The target was a C1q domain-containing protein from the pearl oyster Pinctada imbricata, possibly a single domain of it.

Target sequence: MSSSGNAVPSGEYPAFYTLLTHQETNISPHHTLVFDTVRTDTHKEYSNYTGAYTVPVAGVYVISWSVRSSGGHSFELVCNGQVLDSGFNDGNSQKTTGKTYLGHFKKKGGHFKVKDVIFVRTHNSYVGSGYILSNTHGYSTFLGYK

The site lay mostly on β-strands, including Tyr17, Arg39, Thr100, Leu102 and Tyr145. A 68-residue minibinder met it with its second and third helices and a short strand between them.

Starting binder: DAIRRMRRLLEEAQRGGDARAALEEAFRILFGDSDDDVSSPSQIDTKTAAEAQEILFELIALLARQSQ

Predicted starting complex, target first:
Amino acid sequence: MSSSGNAVPSGEYPAFYTLLTHQETNISPHHTLVFDTVRTDTHKEYSNYTGAYTVPVAGVYVISWSVRSSGGHSFELVCNGQVLDSGFNDGNSQKTTGKTYLGHFKKKGGHFKVKDVIFVRTHNSYVGSGYILSNTHGYSTFLGYK
Amino acid sequence: DAIRRMRRLLEEAQRGGDARAALEEAFRILFGDSDDDVSSPSQIDTKTAAEAQEILFELIALLARQSQ
């Protein structure tokens, strides 16, 4: 077996930036968020079908995710099925009159290995309320870089 | 004021500055210093939020292209 067709392109830093372009309704617990729009993904490792980013190069990454909502929602950053971090939007939607906010989000540094699978999902058991929002008034985003 | 500072960071990075440092500072401006806990959600109007997201996108794209 040759060294593989998965050789990392020399000179490019791994980075991805994704966002939702529409609201998500009827969100259940343990639901993987699929960010439908990929603005950048240097190693083409984000799947807008599964919602997962597959790590192309081992090392320390910054992962940032921001979920905007009209009600309370609890979110998890997951790697290979393990919860790495969590965030909570308390659903203080009363501040949406002519304004929006990015919701709670986390910036998480972590060491990842090649083929680690990273995604954002709703909490395993918390039943959220309202919608997950994303539109020109503020997008829900999922991004990372090495 | 936050957007003005973030735009300055982007412009400096575009002129050959350190895009990684700029991105880290942009995150600090937008979300605060501590990664231990998010003290409260940021209340940002829609125009400001969209502009901040565009600056973050451009910084990340620039960082990705600084392959040297």

Nothing was measured in the lab; every structure and outcome here was computed.

## Position 60

With valine in place of the binder's Ile60, predicted binding improved greatly. This third-helix side chain traded target Leu143 for Tyr17 and Thr40, while binder Ser42 gained backbone pairing with target Leu102. The shorter side chain may have let the binder settle differently. This became the running best.

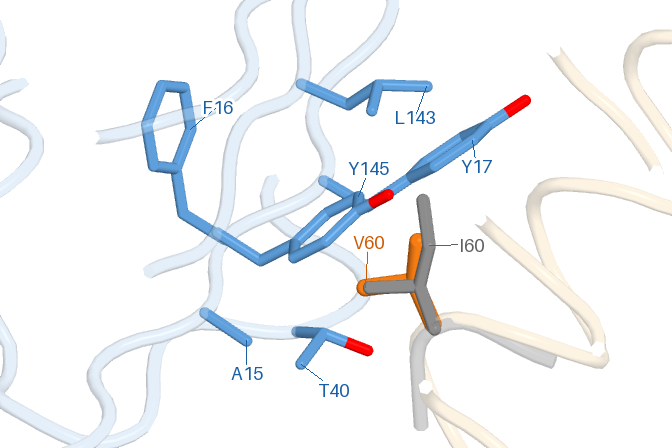
Valine (orange) in place of Ile60 (gray), with target Tyr17, Thr40 and Leu143 (blue). Each close-up shows one of several predicted models, with close polar atoms joined by dashes; the text follows the consensus of the predictions, so the two can differ.

## Position 38

Glutamate in place of the binder's Val38 reduced predicted binding. Both loop residues only grazed the target, but the pose shifted, pulling binder Phe27 off target His104 and Phe31 off Leu102 and Gly103. New packing on target Phe105 and Lys107 apparently did not compensate.

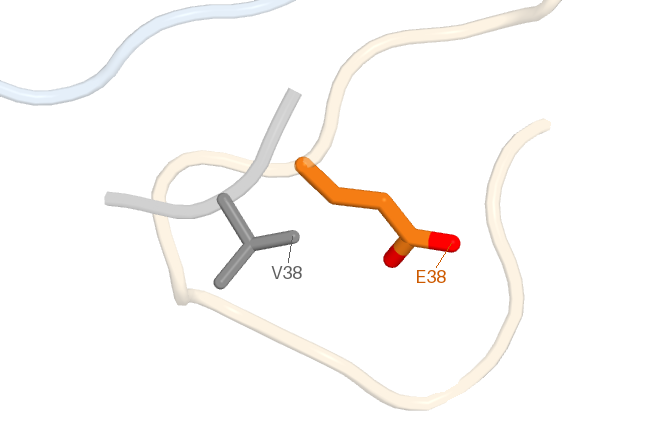
Glutamate in place of Val38, old binder overlaid on the new pose, with no target residue close enough to draw.

## Position 37

With threonine in place of the binder's Asp37, the modelled complex seemed just as tightly bound. Aspartate had packed against target Lys108 and hydrogen-bonded to its backbone. Threonine held no stable contact, suggesting this loop attachment was dispensable.

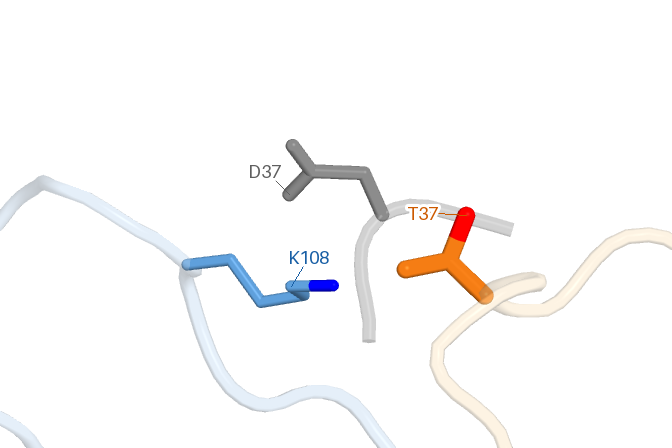
Threonine in place of Asp37 near target Lys108, old binder overlaid on the new pose.

## Position 24

Isoleucine in place of the binder's Glu24 sharply diminished predicted binding. Either second-helix residue merely brushed target Tyr145, so local contacts explained little. The pose moved, however, and binder Phe27 and Phe31 again lost their packing on target Leu102 to His104.

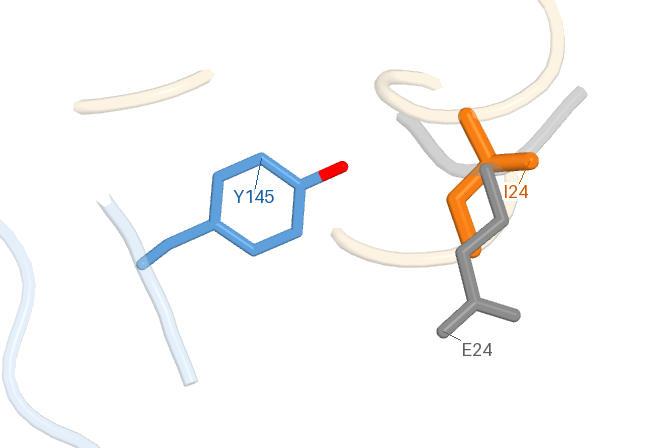
Isoleucine in place of Glu24, beside target Tyr145.

## Positions 41 and 53

The variant with serine in place of the binder's Pro41 and asparagine in place of Gln53 was predicted to bind better than the running best. In the strand, serine packed against target Tyr101, which proline had scarcely reached. In the third helix, asparagine kept hydrogen bonds to target Tyr17 and Ser66 but lost the one to Tyr139. Removing proline may have suited the strand, though neither mutation was tested alone. Both were carried forward.

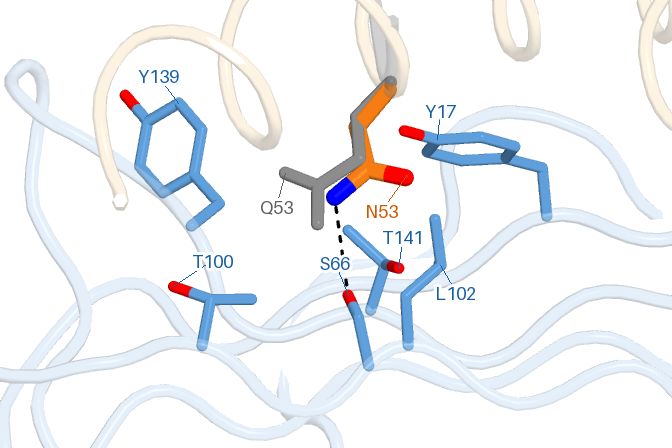
Asparagine in place of Gln53, with target Tyr17, Ser66, Tyr139 and Thr141.

## Positions 27 and 43

Threonine in place of the binder's Phe27, with asparagine in place of Gln43, brought a loss in predicted affinity. The ring had covered target Val62, Ser64, His104 and Tyr145; threonine reached only His104. Asparagine kept a hydrogen bond to target Asp90's backbone and added one to Phe88's, but left Asn89. Lost aromatic packing was a plausible, unisolated cause.

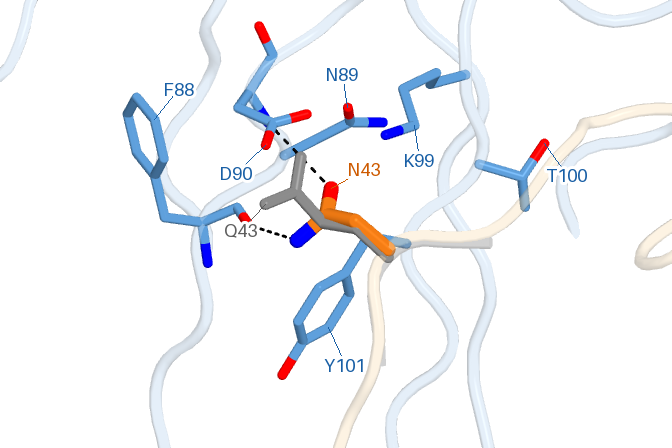
Asparagine in place of Gln43, with target Phe88, Asn89 and Asp90.

## Positions 37 and 40

When the binder carried threonine in place of Asp37 and alanine in place of Ser40, predicted affinity held steady. Threonine now lay along target Phe105 to Lys108, a wider contact that brought no evident benefit. Alanine kept serine's backbone pairing with target His104, which needs no hydroxyl.

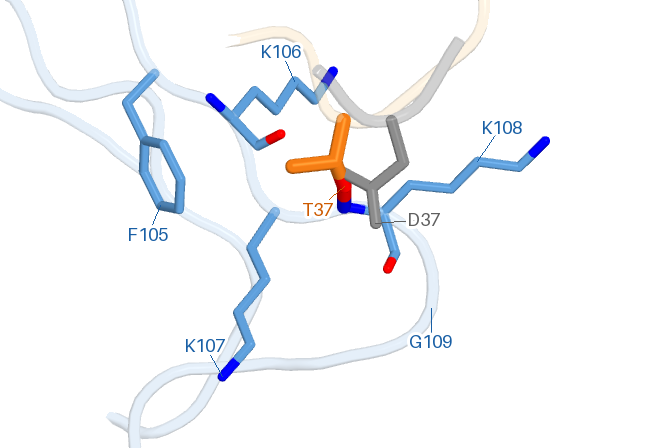
Threonine in place of Asp37, with target Phe105 to Gly109.

## Positions 38 and 44

Glutamate in place of the binder's Val38, with leucine in place of Ile44, left predicted binding as it was. Valine had grazed target Lys106, and glutamate found no lasting partner. Leucine kept the strand's backbone pairing with target Thr100, although binder Thr46 lost its hydrogen bond to that residue.

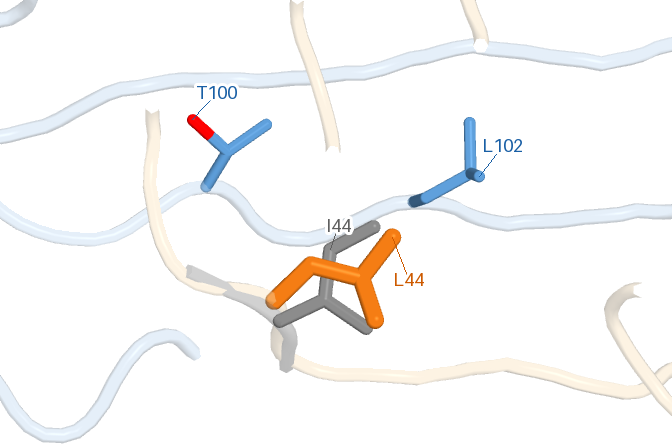
Leucine in place of Ile44, with target Thr100 and Leu102.

## Positions 27 and 40

With tyrosine in place of the binder's Phe27 and alanine in place of Ser40, the modelled complex seemed equally tight. Tyrosine left target Val62 but still covered His104 and Tyr145, and it hydrogen-bonded to Ser64. Alanine again preserved the backbone pairing. Either aromatic ring appeared to suit this patch.

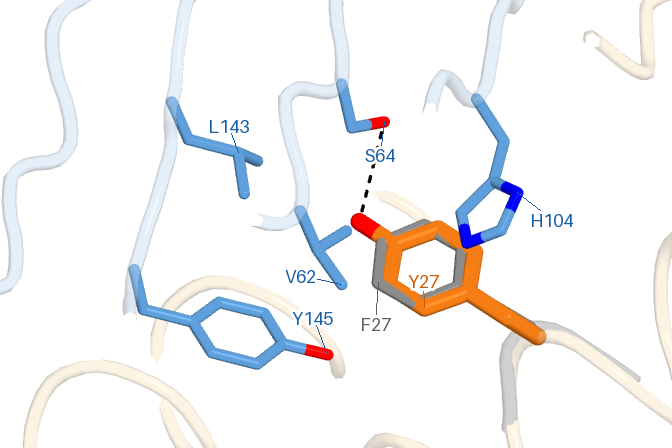
Tyrosine in place of Phe27, with target Val62, Ser64, His104 and Tyr145.

## Positions 46 and 60

Serine in place of the binder's Thr46, with isoleucine in place of Val60, preserved predicted binding. Serine kept hydrogen bonds to target Gly98 and Thr100, exchanging Thr97 for Arg68. Isoleucine retained target Tyr17 and Thr40 and added Tyr145. Since isoleucine fitted here, valine's earlier advantage probably depended on the surrounding residues.

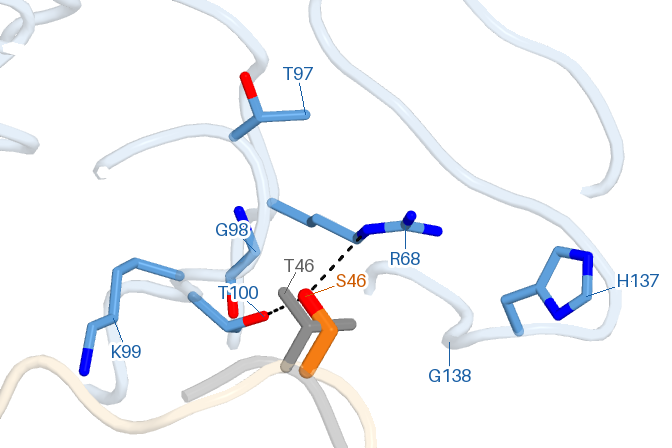
Serine in place of Thr46, with target Arg68, Thr97, Gly98 and Thr100.

## Positions 31 and 54

The variant with leucine in place of the binder's Phe31 and phenylalanine in place of Glu54 was predicted to bind about as well as the running best. Leucine still reached target Leu102 and His104, though not Gly103. Glutamate's salt bridge to target Arg39 vanished with nothing replacing it, so it seemed inessential.

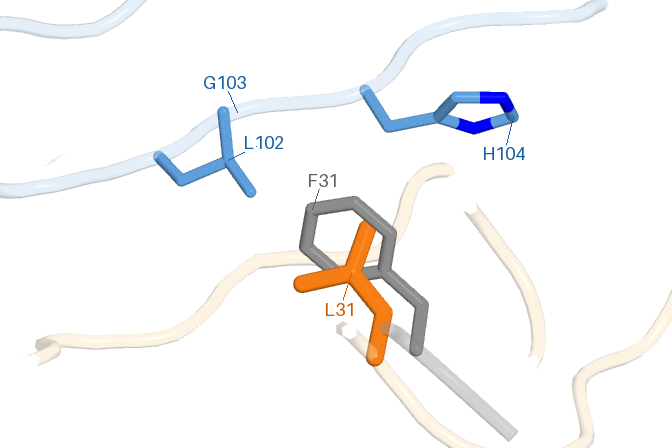
Leucine in place of Phe31, with target Leu102, Gly103 and His104.

## Position 60

Glutamate in place of the binder's Val60 brought a large loss in predicted affinity. Valine had rested against target Tyr17 and Thr40; with glutamate, no reliable binding arrangement emerged. Burying a charge in this largely nonpolar spot was probably too costly.

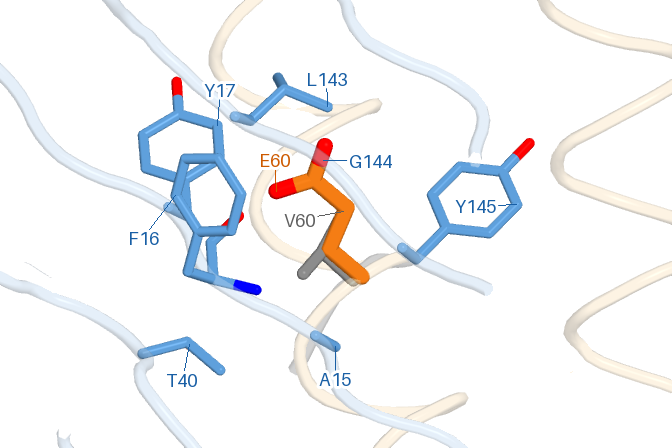
Glutamate in place of Val60, overlaid on the earlier pose, with target Tyr17, Thr40 and Leu143.

## Position 42

When the binder carried valine in place of Ser42, predicted affinity held steady. Valine, a natural strand residue, kept the backbone pairing with target Leu102 and also packed against it. Binder Leu30 lost its contact with that leucine, perhaps offsetting the gain.

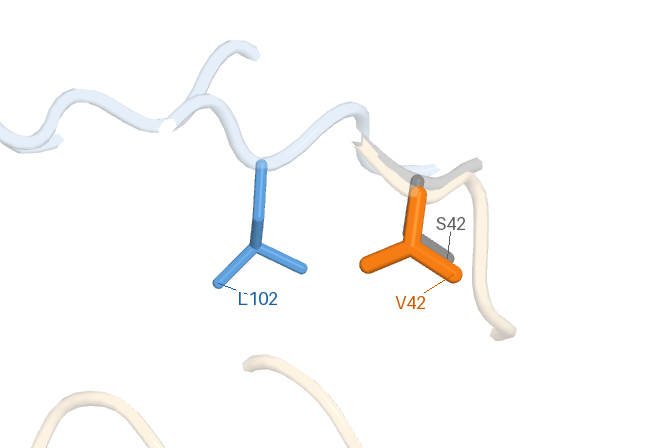
Valine in place of Ser42, beside target Leu102.

## Position 38

Glutamate in place of the binder's Val38, alone on the current running best, left predicted binding unchanged. Where valine had brushed target Lys106, glutamate paired with its backbone and packed against Phe105 and Lys107. The earlier penalty therefore seemed tied to that design's shifted pose, rather than to glutamate generally.

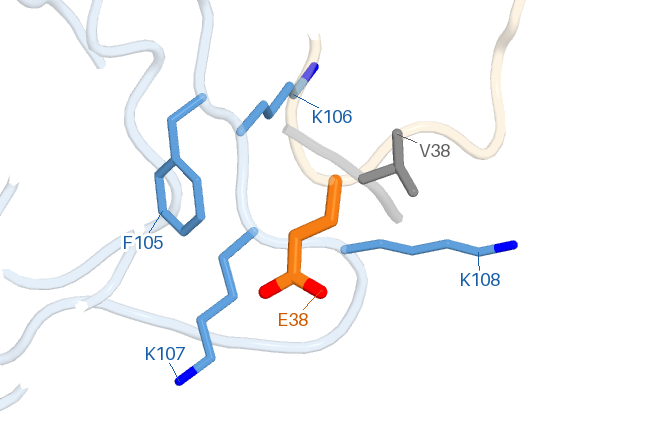
Glutamate in place of Val38, with target Phe105 to Lys108.

## Position 60

With histidine in place of the binder's Val60, the modelled complex seemed more loosely bound. Histidine kept target Tyr17 and Thr40, added Ala15, Phe16 and Tyr145, and hydrogen-bonded to the target backbone. Yet binder Leu30 left target Leu102, and Asn53 left Thr141. The bulky, polar ring may have disturbed the wider fit.

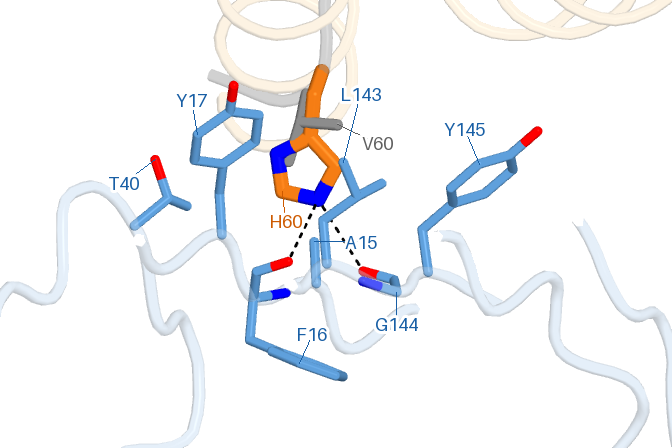
Histidine in place of Val60, with target Ala15, Phe16, Tyr17, Thr40 and Tyr145.

## Position 44

Leucine in place of the binder's Ile44, this time alone, preserved predicted binding. Backbone pairing with target Thr100 survived, and binder Thr46 again lost its hydrogen bond there without apparent cost. This position seemed to contribute mainly through its backbone.

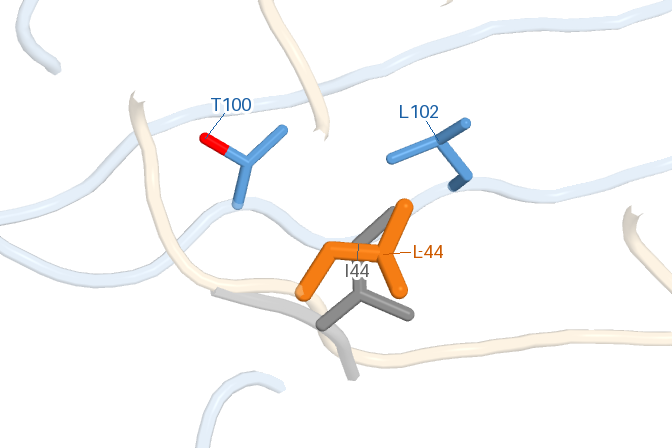
Leucine in place of Ile44, beside target Thr100 and Leu102.

## Position 61

The variant with aspartate in place of the binder's Ala61 matched the running best in predicted binding. Alanine had hardly reached target Thr40; aspartate hydrogen-bonded to it, while binder Val60 lost its packing there. This looked like an even trade.

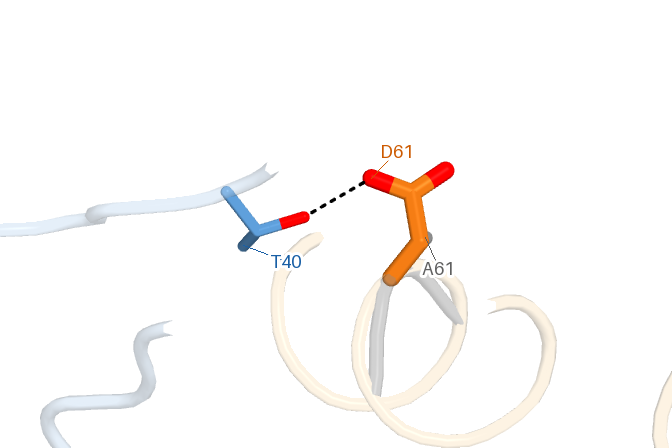
Aspartate in place of Ala61, beside target Thr40.

## What the target favored

The best design overall carried Ser41, Asn53 and Val60, and was predicted, with a confident interface, to bind far better than the start.

Final binder: DAIRRMRRLLEEAQRGGDARAALEEAFRILFGDSDDDVSSSSQIDTKTAAEANEILFELVALLARQSQ

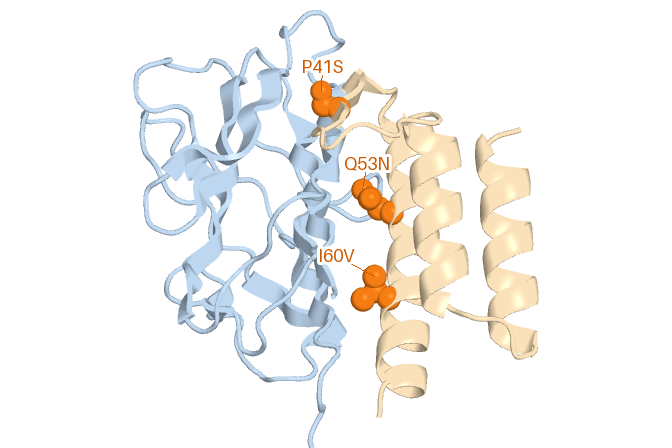
The final complex, target pale blue and binder pale orange, with mutated side chains as orange spheres.

The predictions favored a binder strand whose positions 40, 42 and 44 paired with the backbone of target His104, Leu102 and Thr100, tolerating modest side-chain changes. On the second helix, they favored an aromatic at 27, over target His104 and Tyr145, and a large hydrophobic residue at 31, against Leu102. On the third, they favored a compact aliphatic residue at 60, against target Tyr17 and Thr40, and accepted either small hydroxyl residue at 46. Serine at 41 and asparagine at 53 were favored as a pair.

The predictions argued against glutamate or histidine at 60, isoleucine at 24, and threonine at 27 combined with asparagine at 43. Glutamate at 38 was a risk in one background. Extra contacts from the binder's loop or position 61 brought no predicted gain, and poses that pulled binder Phe27 and Phe31 off target Leu102 to His104 were disfavored.